# Side-chain replacements in a nanobody against an Elysia gamma-glutamylcyclotransferase family protein

A phenylalanine on a helix, close to a tryptophan, a tyrosine and an aspartate, marks the site examined here. The target is a gamma-glutamylcyclotransferase family protein from Elysia, and the binder is a nanobody of 118 residues. All structures and binding effects are model predictions, so experiments might show something different.

Target sequence: MSHDKDQHYVFVYGTLKTGQPNHYYLTEDFSTGKATLLGTGETMHAFPLVVATVNNLPFLLPVEGKGENVQGEIYEIDDQKLYWLDDFESHPSWYKREIIEIRLMDGTLKVEGQVMTKGDVCQCWVYFLPGYKPEMLALKMLKSYASLSPDHLPYNTNEEMTSLEDT

Starting nanobody: QVQLVESGGGLVQPGGSLRLSCVDSRSILSLYISNWYRQAPGKERELVAALLKSGTTNYADSVKGRFTISRDNAKNTVYLQMRDLKPEDTAVYYCNLPSGIPGLGNPWGQGTQVTVSS

In silico complex, binder last:
Amino acid sequence: MSHDKDQHYVFVYGTLKTGQPNHYYLTEDFSTGKATLLGTGETMHAFPLVVATVNNLPFLLPVEGKGENVQGEIYEIDDQKLYWLDDFESHPSWYKREIIEIRLMDGTLKVEGQVMTKGDVCQCWVYFLPGYKPEMLALKMLKSYASLSPDHLPYNTNEEMTSLEDT
Amino acid sequence: QVQLVESGGGLVQPGGSLRLSCVDSRSILSLYISNWYRQAPGKERELVAALLKSGTTNYADSVKGRFTISRDNAKNTVYLQMRDLKPEDTAVYYCNLPSGIPGLGNPWGQGTQVTVSS
């Protein structure tokens, strides 16, 4: 509520994180809006974080209580960047963003002028994949994603599936 | 396999115009954000223009009013119309067509050279 007009808080868990393949879209493309890293956190409730499709993409599944307390990064973003993220994620037709509770993992952060520290809880937008296929729940559920990992193949930008209905 | 082919670059005098094209081998162009980036020698790559899936456009301040991004879904082609070109626009121009949709790639083209000199 209090942050929904000009500033938003988003929790990123996948390819948009620092050091991951799509990070530059979030922080380096200033003409599509602004994003500022506030710190790291984890989801208050467990959710499945899985790597799937021919591109080895991470997905957060809206199945509360299954998987891990997922680790990620918290960004403060403007309306323009939220619009860009919605477009990039094809919200709401593919990914659907929801406000969830994120527990801060490190440092001291300012959220809406309030100083917050490790263990404090803030509300962040996160993009879930609500239309997941049931077999995705049989995949290894991660606590933290990295493109380079022993648990899956790296993110691959040059492959496509033959059908968009496979989620 | 996804393949992007840029064309339309070349040598042009200051004040001139060029139209860059990026042909996408995929048949559903509207499922992607369309980006044009450029990289000059010794400089970092910068986003010049973006055309969102929604149709909203974004431009770098350095090219606003001079460059126009568009797409033709029937021809699977993204365009960058460049007018009033300046020496500072000299760079290799790359198209990039990302999507967050599961199962879609995030391809890059090989680039086309634009050189603006008198």
């Amino acid at each position: 509520m209090s942050h929904d007009k000009d500033q938003h808080y988003v929790f990123v868990y996948g390819t948009l994180k620092t050091g991951q393949p799509n990070h530059y879209y979030l922080t380096e493309d200033f003409s599509t809006g602004k994003a500022t890293l506030l710190g790291t956190g984890e989801t208050m409730h467990a959710f499945p974080l899985v790597v799937a499709t021919v591109n080895n993409l991470p997905f957060l599944l809206p199945v509360e209580g299954k998987g891990e307390n997922v680790q990620g990064e918290i960004y403060e973003i403007d309306d323009q960047k939220l619009y860009w993220l919605d477009d990039f994620e094809s919200h709401p037709s593919w990914y659907k963003r929801e406000i969830i509770e994120i527990r801060l993992m490190d440092g001291t952060l300012k959220v809406e002028g309030q100083v917050m520290t490790k263990g404090d809880v803030c509300q962040c937008w996160v993009y879930f994949l609500p239309g997941y296929k049931p077999e995705m729940l049989a995949l290894k559920m991660l606590k933290s994603y990295a493109s380079l990992s022993p648990d899956h193949l790296p993110y691959n930008t040059n492959e496509e599936m033959t059908s968009l209905e496979d989620t | 396999q996804v393949q992007l082919v840029e064309s339309g670059g070349g040598l042009v005098q200051p004040g001139g115009s060029l139209r860059l094209s990026c042909v996408d081998s995929r048949s559903i162009l509207s499922l992607y954000i369309s980006n044009w980036y450029r990289q000059a020698p010794g400089k970092e790559r910068e986003l010049v223009a973006a055309l969102l899936k929604s149709g909203t456009t974004n431009y770098a301040d350095s090219v606003k009013g001079r460059f126009t991004i568009s797409r033709d879904n029937a021809k699977n082609t993204v365009y960058l119309q460049m007018r009033d070109l300046k020496p500072e626009d000299t760079a290799v121009y790359y198209c990039n067509l990302p999507s967050g949709i599961p199962g879609l790639g995030n391809p890059w083209g090989q680039g086309t050279q634009v050189t603006v000199s008198s």

Numbering is sequential along each chain and follows no antibody scheme. Each mutant is made from, and compared with, the best design so far, called the template.

## 1. S34T and L104A

Binder Ser34 in CDR1 has no lasting contact with the target, while Leu104 in CDR3 grazes target Asn55 and Glu160. As a result of S34T and L104A, much predicted affinity is lost. The mutant cannot be placed reliably on the target, and the sparse original contacts do not explain why.

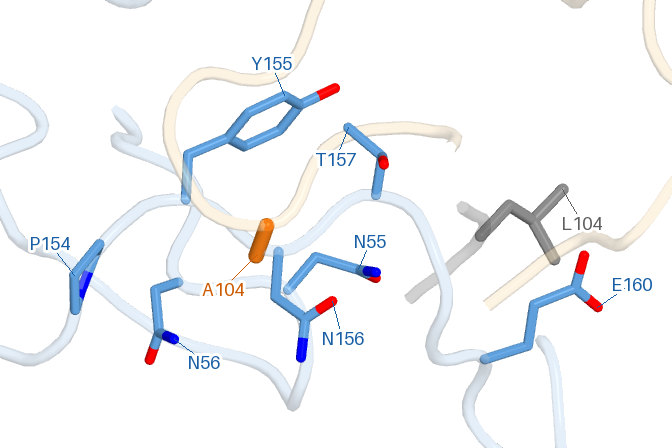
L104A laid onto the template's pose near target Asn55, Thr157 and Glu160, with the old side chain gray, the new one orange and target residues blue. Throughout, dashed lines are the polar contacts of just the one model drawn; the text goes by what most predictions agree on, which may be fewer bonds.

## 2. I33Y

Binder Ile33 in CDR1 rests against target Trp84 and Phe88. If I33Y were made, binding would be expected to suffer severely. No dependable pose emerges. A tyrosine ring is probably too large for the space beside these aromatic residues.

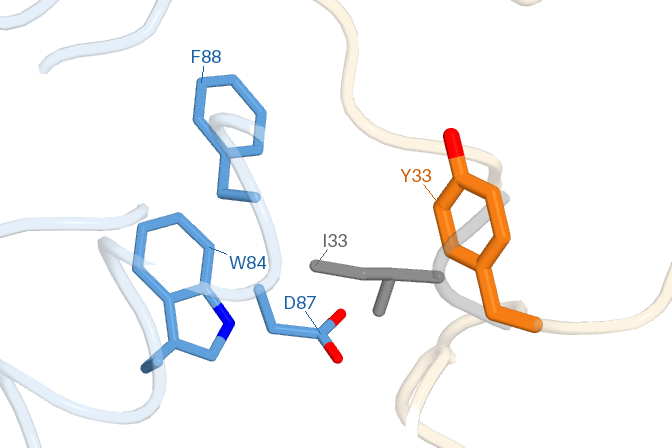
I33Y laid onto the template's pose, with target Trp84, Asp87 and Phe88.

## 3. G103Q and P107R

In CDR3, Gly103 forms a main-chain hydrogen bond with the backbone of target Met161, and Pro107 brushes target Thr157. The mutant with G103Q and P107R is predicted to be a far weaker binder than the template. Its position on the target is uncertain. Removing glycine and proline may alter the loop's shape, but their effects cannot be separated.

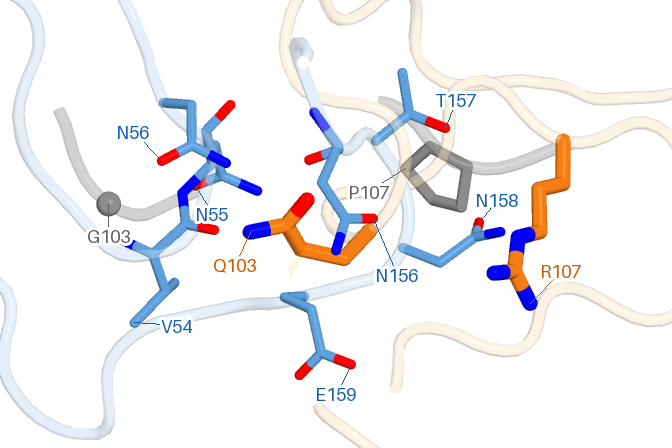
G103Q and P107R laid onto the template's pose, near target Asn55, Thr157 and Asn158.

## 4. P98L and N106S

Pro98 in CDR3 lies against target Tyr25 and Phe88. Binder Asn106 hydrogen-bonds to target Asn22 and, backbone to backbone, to target Thr157. The computed effect of P98L and N106S on binding is an improvement, and this mutant becomes the template.

Leu98 keeps the proline's partners and also reaches target Trp84. Ser106 gives up Asn22 but retains the backbone bond and now nestles against Thr157, while framework Trp108 loses contact with target Tyr24. Leucine may fill the aromatic patch more completely, although neither replacement is tested alone.

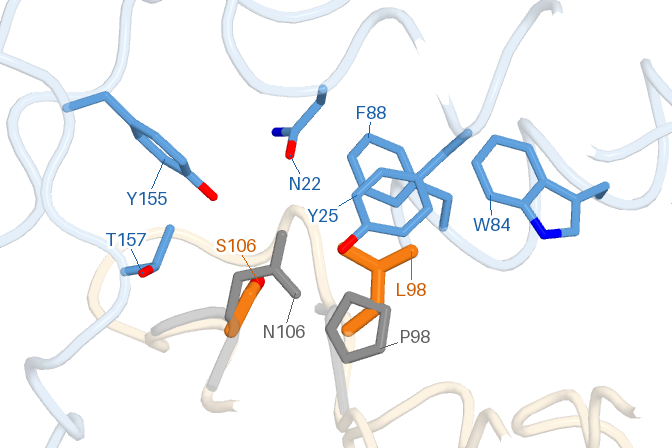
P98L and N106S with target Asn22, Tyr25, Trp84, Phe88 and Thr157.

## 5. S54N and G105K

Ser54 in CDR2 touches and hydrogen-bonds to target Tyr83, and its backbone bonds to target Asp87. Gly105 in CDR3 only skims target Asn55 and Thr157. For S54N with G105K, the predicted verdict is a large loss. No trustworthy complex results. Both replacements enlarge a small residue, so crowding at either position is plausible.

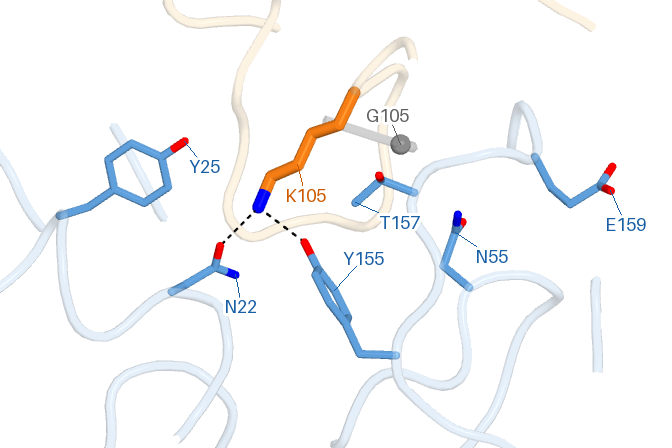
G105K with target Asn22, Asn55, Tyr155 and Thr157.

## 6. P102I

Pro102 in CDR3 sits against target Phe59 and Trp94. As a result of P102I, predicted affinity is gained, and the replacement joins P98L and N106S in the template.

The nanobody shifts on the target, and Ile102 exchanges the proline's contacts for a backbone hydrogen bond to target Asn55. Binder Ile101 gains contact with target Tyr95 and binder Leu104 with target Thr157, while binder Asn58 leaves target Ser31. Unlike proline, isoleucine has an amide hydrogen and a freer backbone, so the benefit may come from the loop resettling more than from the side chain itself.

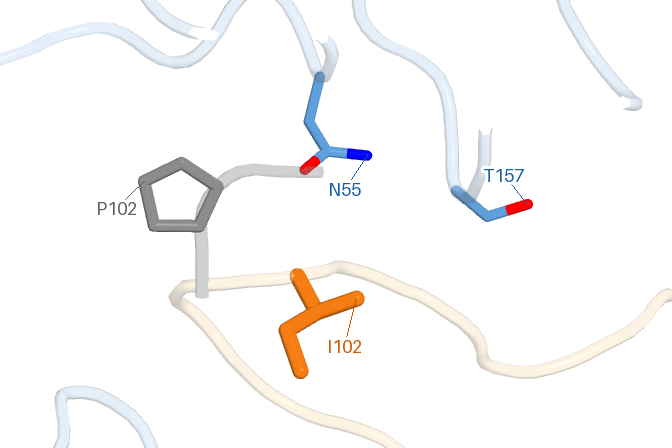
P102I with target Asn55 and Thr157, the previous binder laid onto the new pose.

## 7. I33Y and L104Q

Binder Ile33 still meets target Trp84 and Phe88, and binder Leu104 now leans on target Thr157. If I33Y and L104Q were made, binding is predicted to be badly compromised. The mutant finds no reliable pose. I33Y alone does similar damage in mutant 2 and may suffice here, leaving the effect of L104Q unknown.

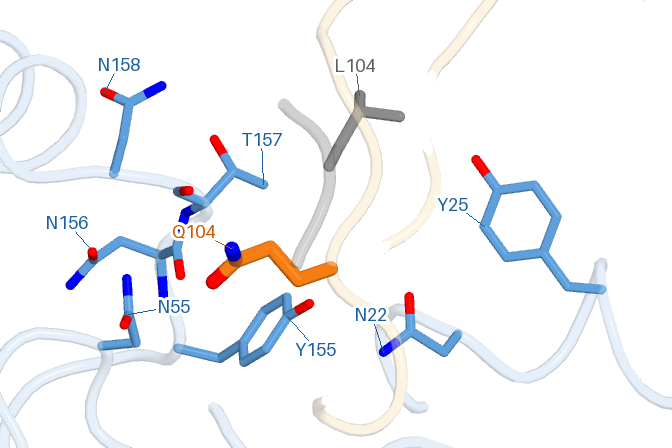
L104Q laid onto the template's pose, near target Asn55, Tyr155 and Thr157.

## 8. I33V and T56L

I33V shortens the side chain facing target Trp84 and Phe88. T56L replaces a CDR2 threonine that both contacts and hydrogen-bonds to target Tyr83. This mutant is modelled as a much weaker binder than the template, with no clear placement. Valine may underfill its space and leucine lacks threonine's hydroxyl, so either could be responsible.

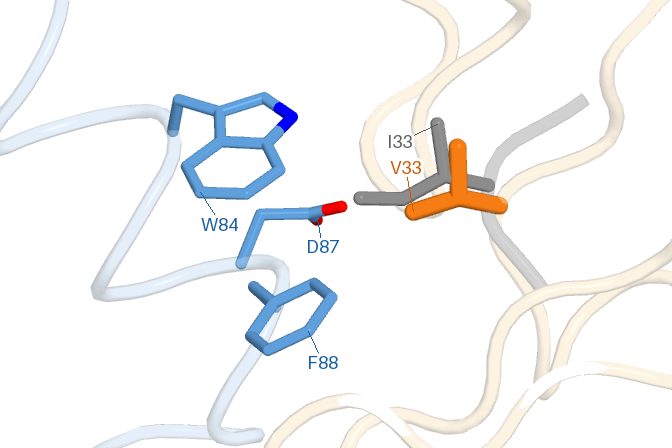
I33V with target Trp84, Asp87 and Phe88.

## 9. T56W and G103Y

Binder Thr56 engages target Tyr83, whereas binder Gly103 now makes only glancing contact with target Tyr155 and Thr157. The predicted effect of T56W and G103Y, judged against the template, is a large reduction in binding.

The pose moves, and Trp56 trades Tyr83 for target Gln80. Tyr103 lies against target Asn55, Leu57, Tyr155 and Thr157, hydrogen-bonds to Tyr155 and makes a backbone bond with target Met161. Binder Asn58, Ile101 and Ile102 also gain contacts. However, framework Tyr37 and Leu47 stop packing against target Asp29, and framework Arg45 loses its backbone bond to target Tyr24. The new contacts apparently fail to repay those lost.

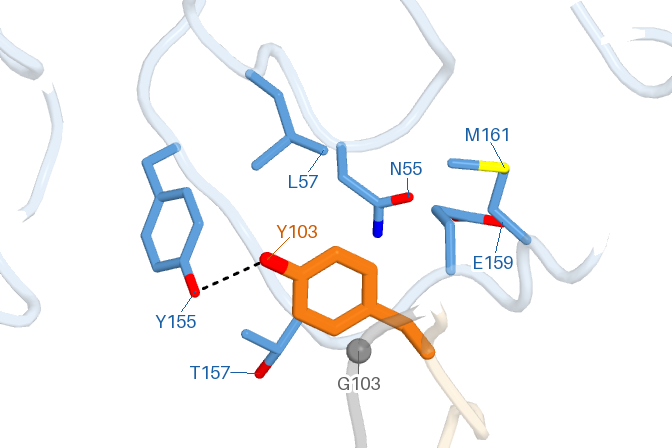
G103Y with target Asn55, Leu57, Tyr155, Thr157 and Met161, the previous binder laid onto the new pose.

## 10. S54D and N58S

In CDR2, Ser54 hydrogen-bonds to target Tyr83 and, through its backbone, to target Asp87, while Asn58 rests on target Thr32. For S54D with N58S, the computed verdict is a loss.

Asp54 still bonds to Tyr83 but loses the backbone bond and brings a negative charge close to Asp87. Ser58 bonds to the backbone of target Ser31. Elsewhere, binder Leu52 leaves target Trp84 and binder Tyr37 reaches target Tyr24. Charge repulsion is a likely contributor, though it is not isolated.

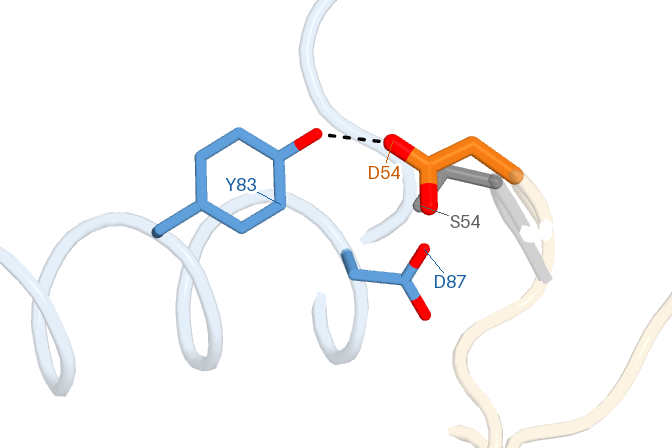
S54D with target Tyr83 and Asp87.

## 11. S54G

This replacement removes the serine hydroxyl that bonds to target Tyr83. As a result of S54G, predicted affinity is lost relative to the template. Gly54 keeps the backbone bond to target Asp87 but has none to Tyr83. This suggests that the hydroxyl matters, although glycine's flexibility may also carry a cost.

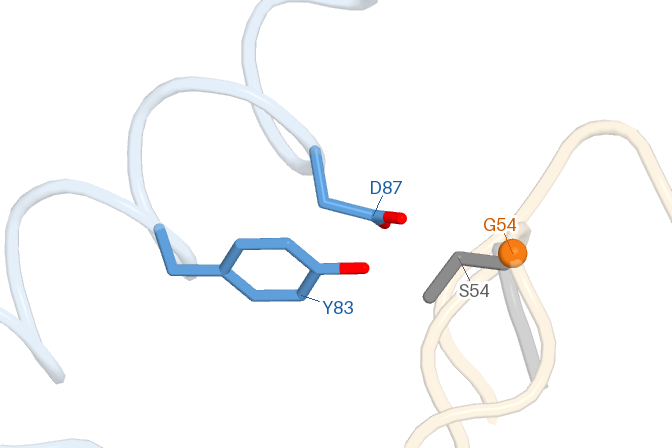
S54G with target Tyr83 and Asp87.

## 12. I101P

Ile101 in CDR3 fits against target Ser90, Trp94 and Tyr95. If I101P were made, binding would be expected to weaken.

Pro101 keeps Trp94, loses Ser90 and Tyr95, and gains target Leu57 and a backbone bond to target Tyr155. Binder Ile102 swaps its bond to target Asn55 for contact with target Met161, and binder Lys53 and Gly103 gain hydrogen bonds. Proline probably rearranges the loop at the expense of more useful packing.

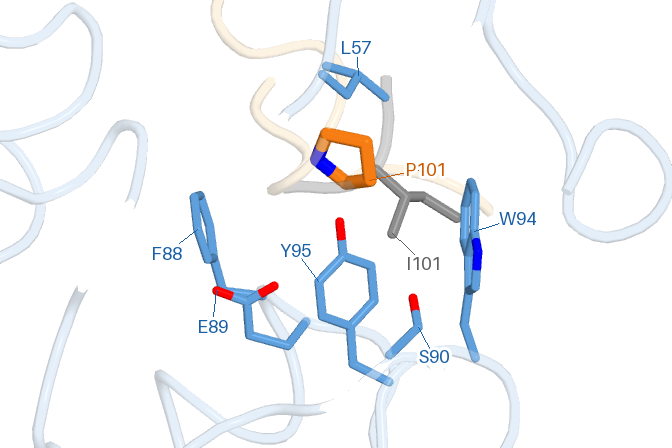
I101P with target Leu57, Ser90, Trp94 and Tyr95.

## 13. N58P

Asn58 in CDR2 lies against target Thr32. The mutant with N58P is predicted to bind comparably to the template, which is kept. Pro58 only grazes target Ser31, Thr32 and Gln80, and binder Leu104 loses its packing with target Thr157. Neither of the diminished contacts appears essential.

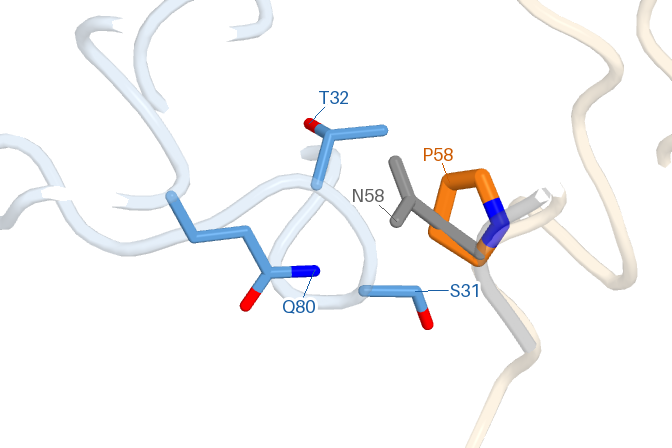
N58P with target Ser31, Thr32 and Gln80.

## 14. S99Y and G103P

In CDR3, Ser99 brushes target Phe88 and Tyr155, and Gly103 lightly meets target Tyr155 and Thr157. For S99Y with G103P, the predicted verdict is a heavy loss. The complex cannot be modelled with confidence. A bulky ring or a stiffened backbone could distort the loop, even at positions with little direct contact.

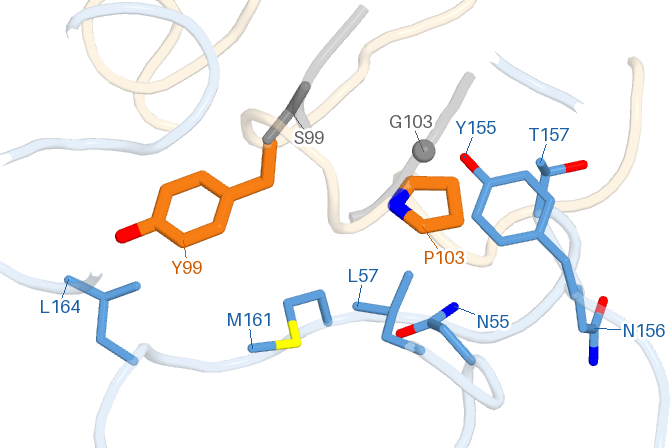
G103P and S99Y laid onto the template's pose, near target Asn55, Tyr155, Thr157 and Met161.

## 15. Y59N and P107E

Tyr59 in CDR2 just reaches target Ser31, and Pro107 in CDR3 has no persistent target contact. As a result of Y59N and P107E, computed affinity falls.

Asn59 remains marginally in touch with Ser31, and Glu107 grazes target Asn158. Binder Ile102 again exchanges its bond to target Asn55 for contact with target Met161. The replaced residues' own contacts do not explain the loss, which may be indirect.

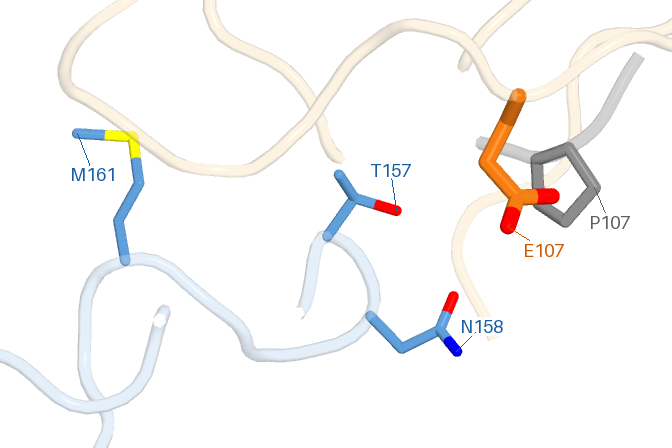
P107E with target Thr157, Asn158 and Met161.

## 16. S54E and T56V

Binder Ser54 and Thr56 both hydrogen-bond to target Tyr83, and the Ser54 backbone bonds to target Asp87. The modelled effect of S54E and T56V on binding is a reduction.

Glu54 keeps a bond to Tyr83 but loses the backbone bond and places its charge near Asp87. Val56 touches Tyr83 without bonding to it. Repulsion, as suspected in mutant 10, and the missing threonine hydroxyl may both contribute.

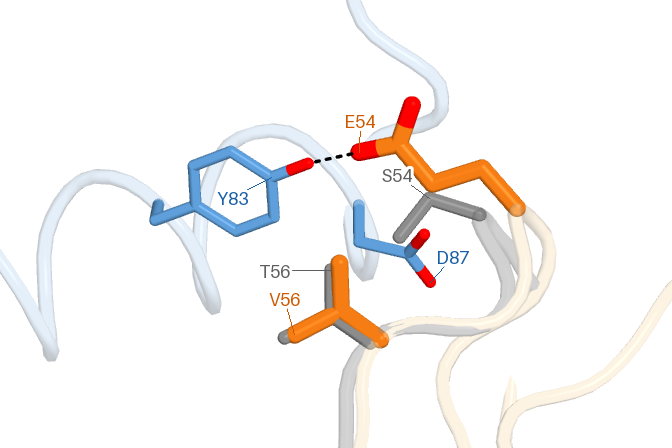
S54E and T56V with target Tyr83 and Asp87.

## The final design and what the target favors

The best design is mutant 6, which carries P98L, P102I and N106S. It is predicted to bind far better than the starting nanobody, and its interface is modelled with confidence.

Final sequence: QVQLVESGGGLVQPGGSLRLSCVDSRSILSLYISNWYRQAPGKERELVAALLKSGTTNYADSVKGRFTISRDNAKNTVYLQMRDLKPEDTAVYYCNLLSGIIGLGSPWGQGTQVTVSS

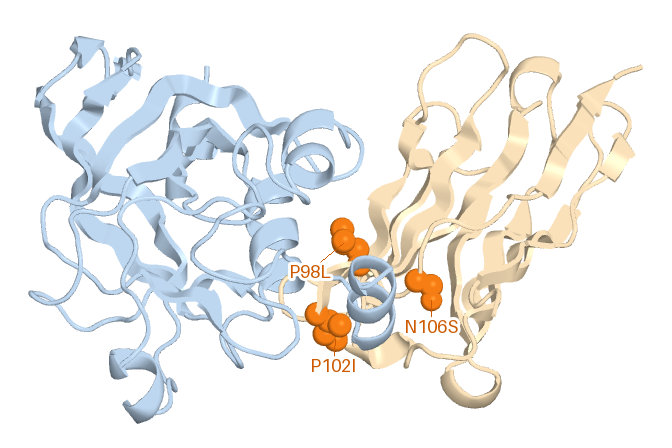
The whole final complex, with the target pale blue, the binder pale orange and side chains that differ from the start as orange spheres.

The predictions favor medium-sized aliphatic side chains against the target's aromatic residues: binder Ile33 and Leu98 on target Trp84 and Phe88, and binder Ile101 on target Trp94 and Tyr95. Beside target Tyr83 and Asp87, they favor small, neutral hydroxyl residues, namely binder Ser54 and Thr56. Binder Leu52 and Lys53 also engage this helix, and framework Tyr37, Arg45 and Leu47 hold the region around target Tyr24 and Asp29, although none of these is varied.

In CDR3, the predictions favor isoleucine over proline at 102 and accommodate serine at 106. Binder position 58 appears tolerant. They disfavor tyrosine at binder position 33, glycine at 54 and proline at 101. On evidence from paired replacements only, they also argue against acidic residues at 54, removing the hydroxyl at 56, replacing Gly103 or Gly105, and adding bulk that wins loop contacts while displacing the framework.